Client: The target is a response regulator transcription factor from an Anaerolineae bacterium, possibly just one domain of it: MRIMLADDQDRVRYALRALLAVQTDVEVVAEATSVADMLEKAGDYRPDLILVDWKLPGLAMSAALPALHRLCPGSQIVVLSGTPDARAAATAAGADGFVSKSQPPDRLLDAIHTCQALISLRETAEI

The starting minibinder is: DEKFEEEFREFLEEFENILENPDNPPEFSEAMRKFLERMEKRVGAERLRVLLRKYVEYAFKSYA

Computed backbone of the complex, before any changes:
Amino acid sequence: MRIMLADDQDRVRYALRALLAVQTDVEVVAEATSVADMLEKAGDYRPDLILVDWKLPGLAMSAALPALHRLCPGSQIVVLSGTPDARAAATAAGADGFVSKSQPPDRLLDAIHTCQALISLRETAEI
Amino acid sequence: DEKFEEEFREFLEEFENILENPDNPPEFSEAMRKFLERMEKRVGAERLRVLLRKYVEYAFKSYA
């Protein structure tokens, strides 16, 4: 499964890369630090899953997430936020999932495993 | 669990030293990959995953 990380906090992205580096069947293929950077790289790399920080600098998420879906319709988009308040707004903007940074990172791993299962199910349905 | 807390403090220090070393590139580096390999041999894969989850939790609280 090919993942893109979009978060402007270098230490957060580095921690996530380290966590993901020890997961089986997962690869980080791109990183982004702004909405513009994310949109460009999503078009180039076509990831299966995009983990995007709610406060990523640039275009508002209400415009950015629809643009991502148009650019990469096969990608799952999971929003990460330091506050659980953002869940409703992230969902309305088009997020496929939401993970609070105030909860244990097990919730992030659960979202990743859900995406892996959806990809596997989609492959099975093609038979 | 006092043993785990001390283990995590040592893990955190080593992890942060790799990030702050000016000889390492700013992106995810070979030095970090080698560190993770050494840690896996030292503590095992399951324990390493626990330490990394705790580090992500720490990073979320400290930097996000």

Consultant: All structures and outcomes here are computed predictions, with no experimental check.

Client: What do the binder mutations R53Y and A59F do in the first trial?

Consultant: Predicted binding is much weaker. R53 forms a salt bridge with the target's D106 and rests against L109. Tyrosine hydrogen-bonds to D106 but gives up the charge pairing and the L109 contact. F59 presses on the target's R11, while the binder's Y63 loses its hydrogen bond there, possibly through crowding. The starting design remains the current lead.

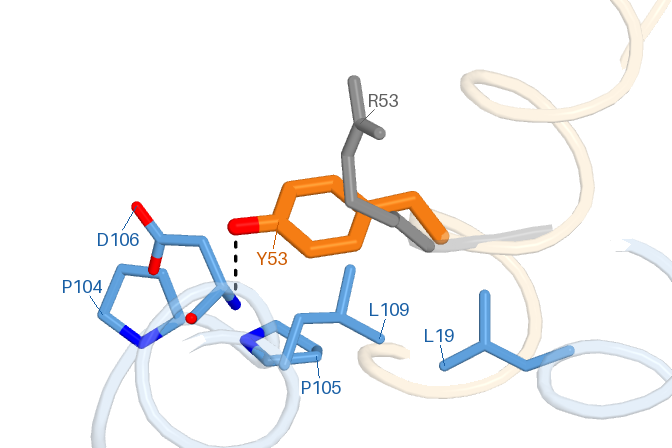
R53Y near the target's P105, D106 and L109, with the old side chain gray, the new one orange and target residues blue. Here and below, any dashes link polar atoms that lie close in one sampled model; the discussion ignores those that don't recur across predictions.

Client: What about L36V with L48I?

Consultant: Computed binding goes down sharply. Position 36 moves from the target's A18 to V22, and position 48 loses its faint touch on V22. The binder's F28 also comes away from the target's Y14 and A18. Both new side chains branch close to the backbone, which may disturb how the helices pack.

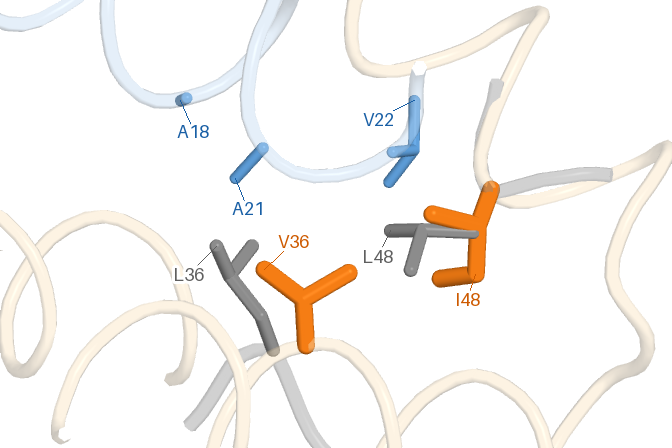
L36V and L48I with the target's A18, A21 and V22.

Client: And L52R with E57N?

Consultant: The predicted loss is large, and the binder has no reliable placement. In the current lead, L52 covers the target's A18, L19 and V22, and E57 lies against P105. Putting a charge on that nonpolar patch is a plausible cause, though the two mutations are not separated.

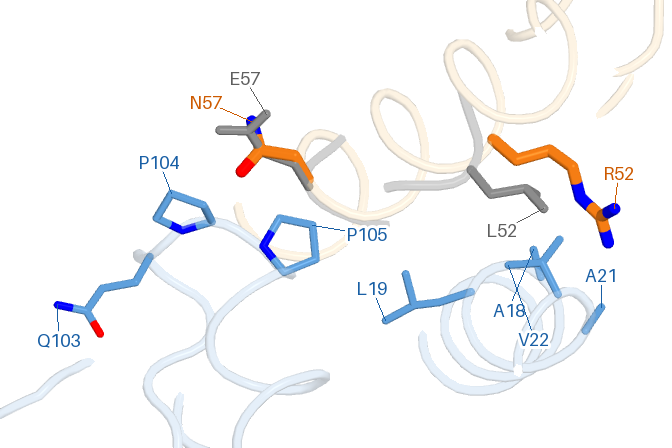
L52R and E57N around the target's A18, L19, V22 and P105.

Client: How do R49Q, A59S, Y63W and A64D fare?

Consultant: Predicted binding is weaker. Q49 and S59 settle against the target's V22 and V12, but the binder's tail lets go. W63 keeps neither of tyrosine's interactions with the target's R11, a hydrogen bond and packing. D64 leaves the target's K101 despite their opposite charges.

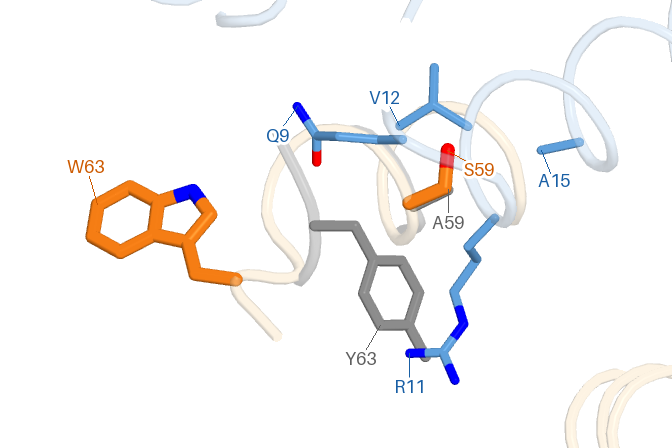
A59S and Y63W near the target's Q9, R11, V12 and A15.

Client: What comes of E16N, E20Q, R49T and R53Y?

Consultant: Computed binding goes down. The neutral amides at 16 and 20 give up both salt bridges to the target's R11, and Y53 gives up the one to D106. T49, like the arginine before it, only grazes the target. The lost charge pairs probably contribute.

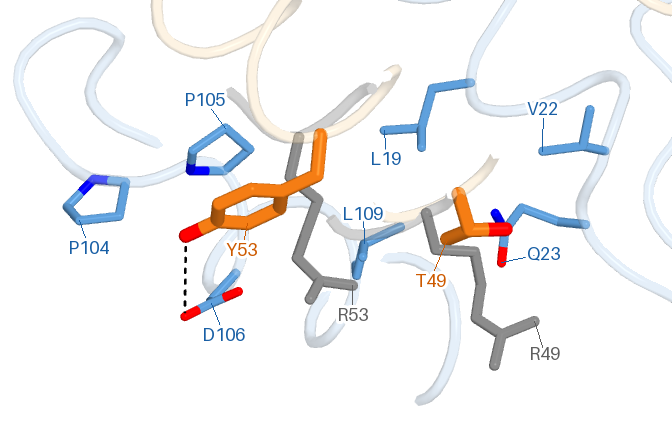
R53Y and R49T beside the target's V22, Q23, P105 and D106.

Client: What happens with F28M, L36Y, R49Y and E57P?

Consultant: They bring a large predicted loss, with no dependable model of the complex. F28 and L36 ordinarily share the target's A18, so that packing is altered from two sides. Proline at 57 also removes a backbone hydrogen bond donor inside the third helix and could distort it.

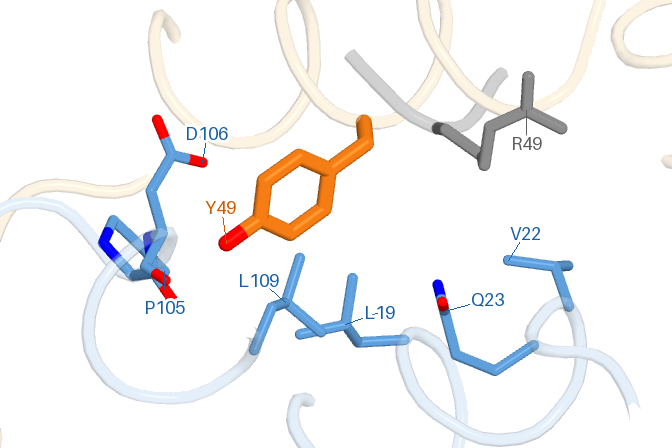
R49Y laid onto the current lead's pose, near the target's L19, V22, Q23 and L109.

Client: What about Y55I and A59E?

Consultant: Predicted binding is weaker. Y55 sits against the target's A15, which the smaller isoleucine hardly reaches. E59 contacts the target's V12 and A15 and forms a salt bridge with R11, but the binder's E20 loses its own. The new bridge therefore seems to replace an existing one.

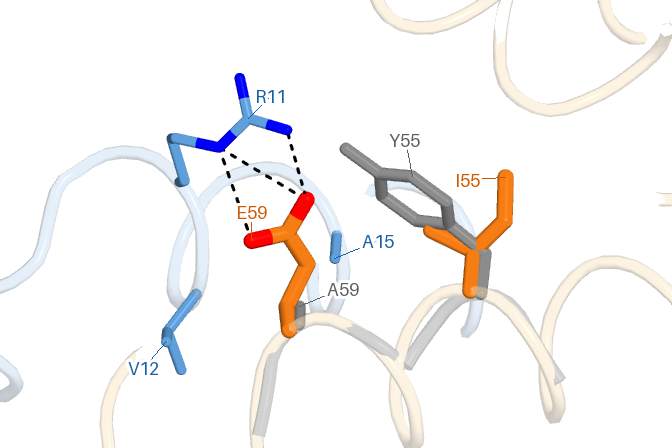
A59E and Y55I with the target's R11, V12 and A15.

Client: And E16L with R53M?

Consultant: The result is a predicted loss. L16 abandons the salt bridge to the target's R11 and finds no other partner. M53 lies along the target's P105, D106 and L109 but cannot pair charges. That packing apparently falls short of making up for two missing bridges.

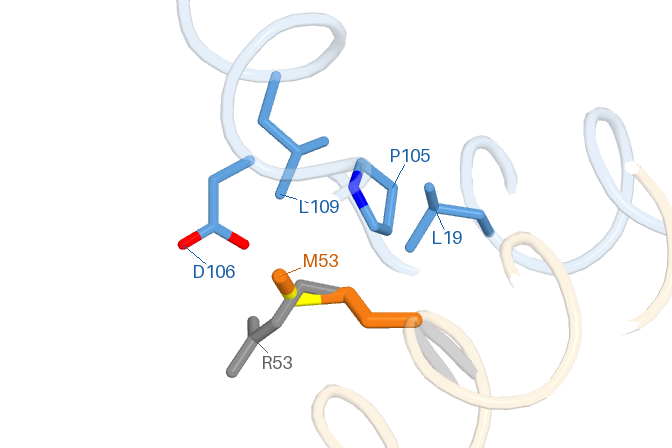
R53M beside the target's L19, P105, D106 and L109.

Client: How do F28M, S29V, R53K and Y63Q fare?

Consultant: Predicted binding is about the same. Of the target residues under F28, which are Y14, R17, A18 and A21, methionine keeps only Y14, although the binder's M32 picks up R17 and A18. V29 trades hydrogen bonds to the target's Y14 for packing on R17. K53 preserves the bridge to the target's D106, and Q63 moves its hydrogen bond from R11 to K101. These exchanges may cancel out, and the starting design stays the current lead.

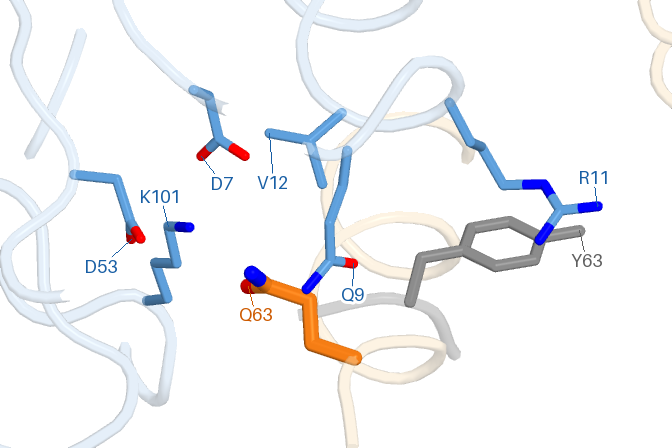
Y63Q among the target's Q9, R11, V12 and K101.

Client: What do F15Y, F28D, V56A and F60D do?

Consultant: Computed binding falls steeply, and the binder's position becomes uncertain. In the current lead, F15 and F28 share the target's Y14 and A18, V56 meets A15, L19 and P105, and F60 covers V12, L16 and K101. Swapping two rings for charges and trimming the valine likely strips away much of the hydrophobic contact.

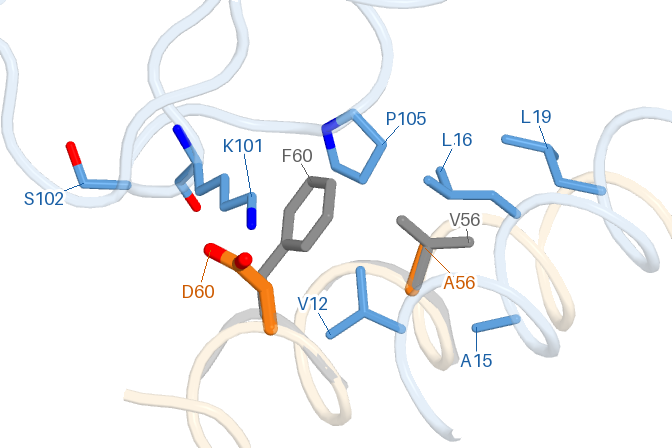
V56A and F60D laid onto the current lead's pose, near the target's V12, A15, L16, L19 and P105.

Client: What about L36F with A59S?

Consultant: Predicted binding is much weaker. F36 still touches the target's A18 and S59 meets V12, while the binder's F28 slips off the target's Y14. The bulkier ring may crowd its neighbors, but these small contact changes do not explain so large a drop.

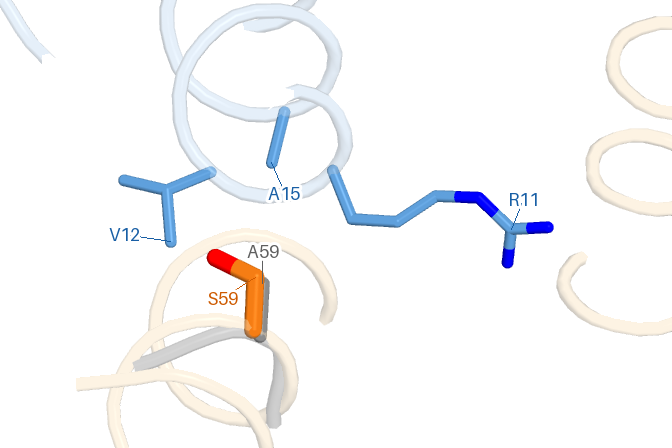
A59S near the target's R11, V12 and A15.

Client: And I18Q, M32Y, L36D and L48N?

Consultant: There is a large predicted loss, and the binder shifts on the target. Y32 leaves the target's Y14 for A18, A21 and V22, while D36 moves from A18 to put a charge against nonpolar V22. Q18 and N48 make no lasting target contact, so their polarity may instead unsettle the binder's own fold.

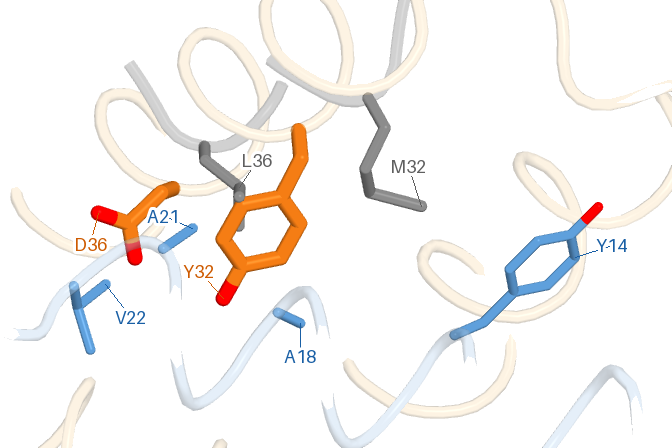
M32Y and L36D with the target's Y14, A18, A21 and V22.

Client: What comes of P26W, F28W, R53I and V56F?

Consultant: Computed binding goes far down, leaving no trustworthy pose to inspect. Three positions gain bulk, and I53 cannot form a salt bridge to the target's D106. The spot between the target's A15, L19 and P105, where V56 sits, may be too tight for a ring.

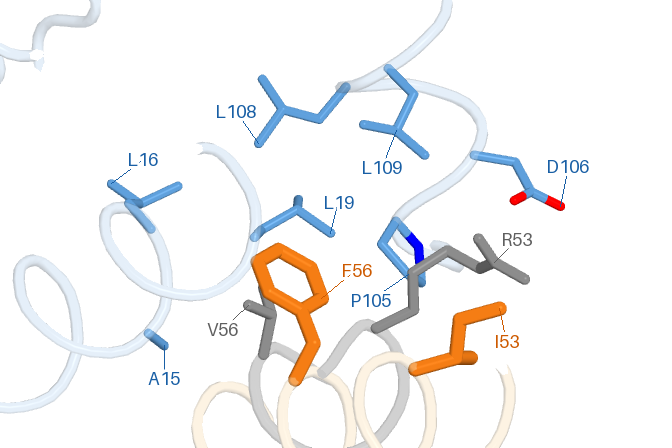
V56F and R53I near the target's A15, L19, P105 and L109.

Client: How do L52F and F60M fare?

Consultant: Predicted binding is far weaker, with no convincing placement. L52 on the target's A18, L19 and V22 and F60 on V12, L16 and K101 both stay hydrophobic. That suggests shape matters at one or both sites.

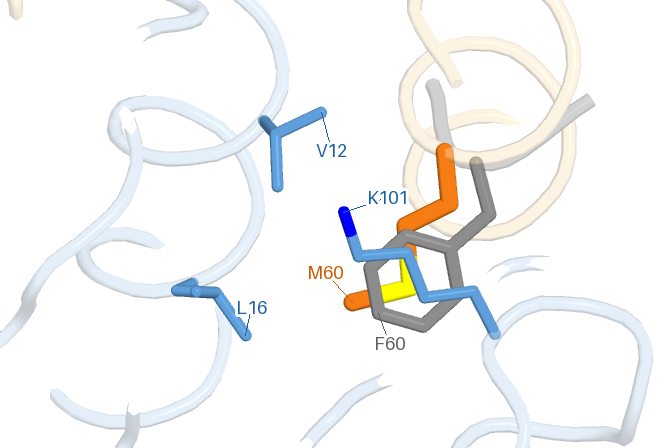
F60M with the target's V12, L16 and K101.

Client: What about L48V and V56I?

Consultant: The pair gives a large predicted loss, and the binder finds no clear pose. L48 only brushes the target's V22, whereas V56 nestles among A15, L19 and P105. One extra carbon may overfill that site, or the shorter V48 may loosen the binder's core.

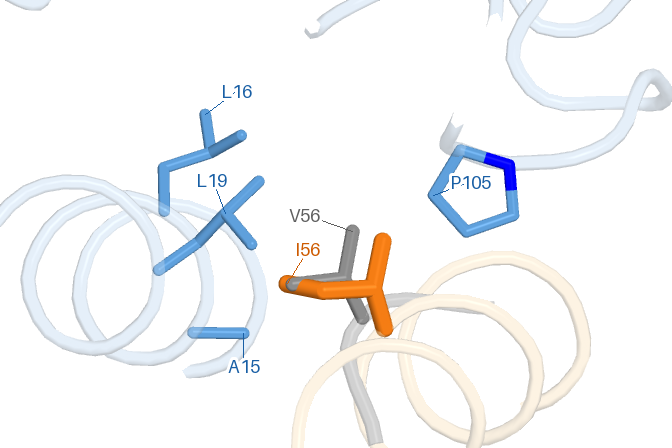
V56I among the target's A15, L16, L19 and P105.

Client: And R53L with A64S?

Consultant: Predicted binding is stronger, and this becomes the current lead. L53 gives up the bridge to the target's D106 but keeps L109 and adds L19 and P105, a nonpolar cluster that plausibly suits leucine. Alanine at 64 only leans on the target's K101, whereas serine hydrogen-bonds to it. The binder's R49 also reaches the target's L109. Either mutation could be behind the gain.

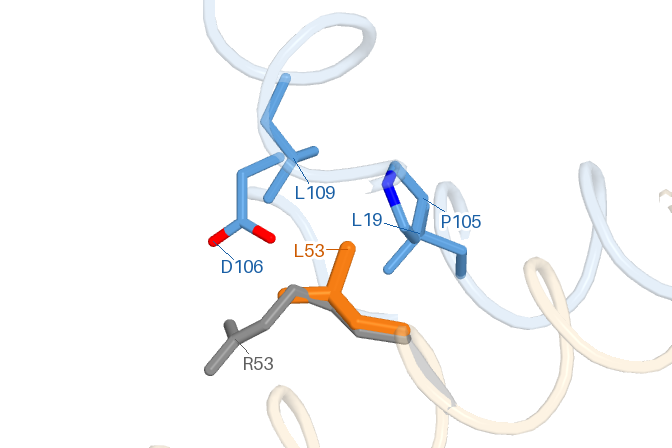
R53L with the target's L19, P105, D106 and L109.

Client: What do P26Q, F28N, R49K and A59P do?

Consultant: Computed binding drops heavily from the new current lead, and the complex cannot be modelled with confidence. N28 replaces the ring spanning the target's Y14, R17, A18 and A21 with a small polar group. P59 may also kink the helix that carries V56 and F60.

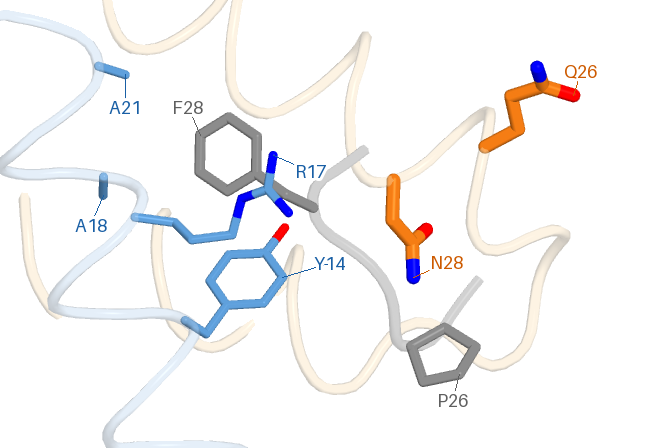
F28N and P26Q laid onto the current lead's pose, near the target's Y14, R17, A18 and A21.

Client: What about F28M with K54R?

Consultant: Predicted binding is weaker. M28 holds the target's R17 and A18 but loses Y14 and A21, and the binder's R49 leaves the target's L109. Position 54 has no stable target contact before or after, so the thinner coverage at 28 is the likelier cause.

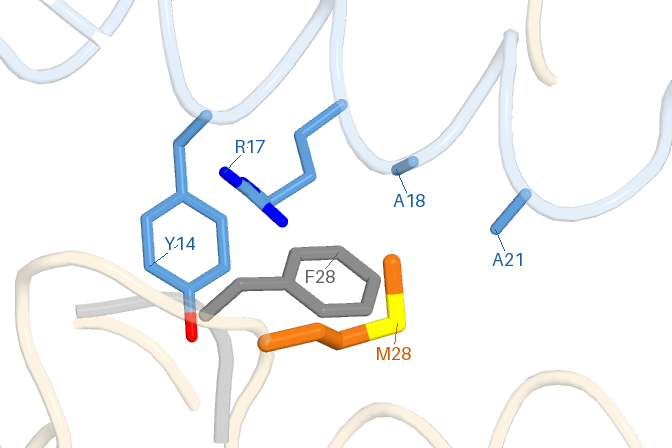
F28M beside the target's Y14, R17, A18 and A21.

Client: And E20D, F28M, M32I and R33L?

Consultant: Computed binding goes up, making this the current lead. D20 keeps the salt bridge to the target's R11. M28 touches only the target's Y14, but I32 adds A18 to the Y14 contact that M32 makes, perhaps filling in for the missing ring. L33 skims the target's A21 and removes a positive charge near R17, which should ease repulsion. The gain belongs to the set, and comes although the binder's Y63 loses its hydrogen bond to the target's R11.

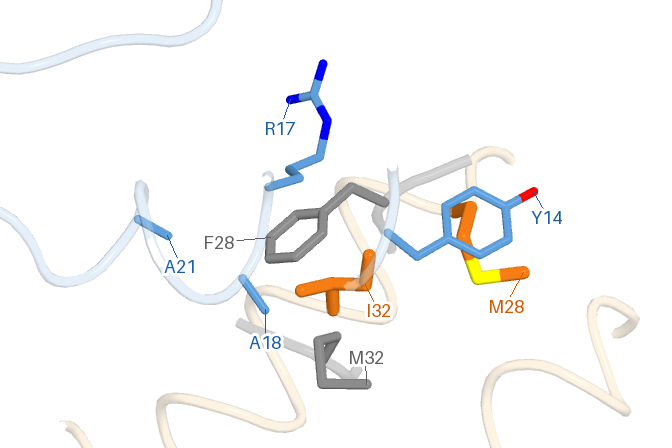
F28M and M32I with the target's Y14, R17, A18 and A21.

Client: Which design is best overall?

Consultant: That one, carrying E20D, F28M, M32I, R33L, R53L and A64S. Its interface is confidently modelled, and its predicted binding is stronger than the starting design's: DEKFEEEFREFLEEFENILDNPDNPPEMSEAILKFLERMEKRVGAERLRVLLLKYVEYAFKSYS

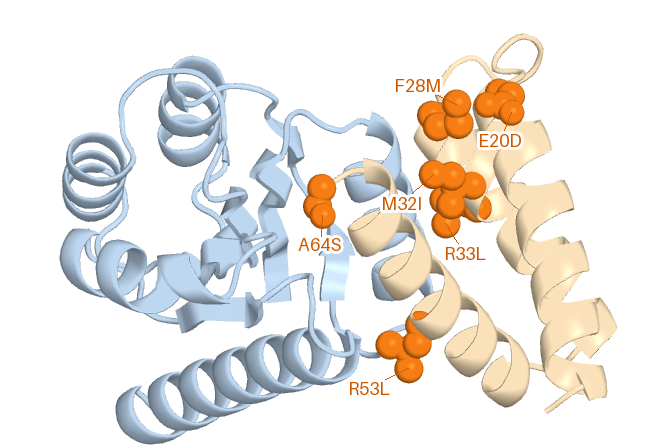
The final complex, with the target pale blue, the binder pale orange and side chains that differ from the start as orange spheres.

Client: So what does this target want from a binder?

Consultant: The predictions favor closely fitted hydrophobic side chains along the target's helix from V12 to V22 and on nearby P105 and L109. The binder's L52, V56 and F60 form the center, supported by Y55 and by leucine at 53. The binder's F15, L19, I32 and L36 cover the target's Y14 and A18. Position 28 suits phenylalanine, or methionine in some combinations.

At the edges, the predictions favor an acidic residue at 20 for the target's R11, retaining E16 and Y63, and a small residue such as serine at 64 beside K101. An uncharged residue at 33 appears to suit the target's R17.

They argue against charges on the nonpolar patch, prolines inside the third helix, and reshaping the binder's L36, L48, L52, V56 or F60, even conservatively. Every trial combines mutations, so each single preference is an inference.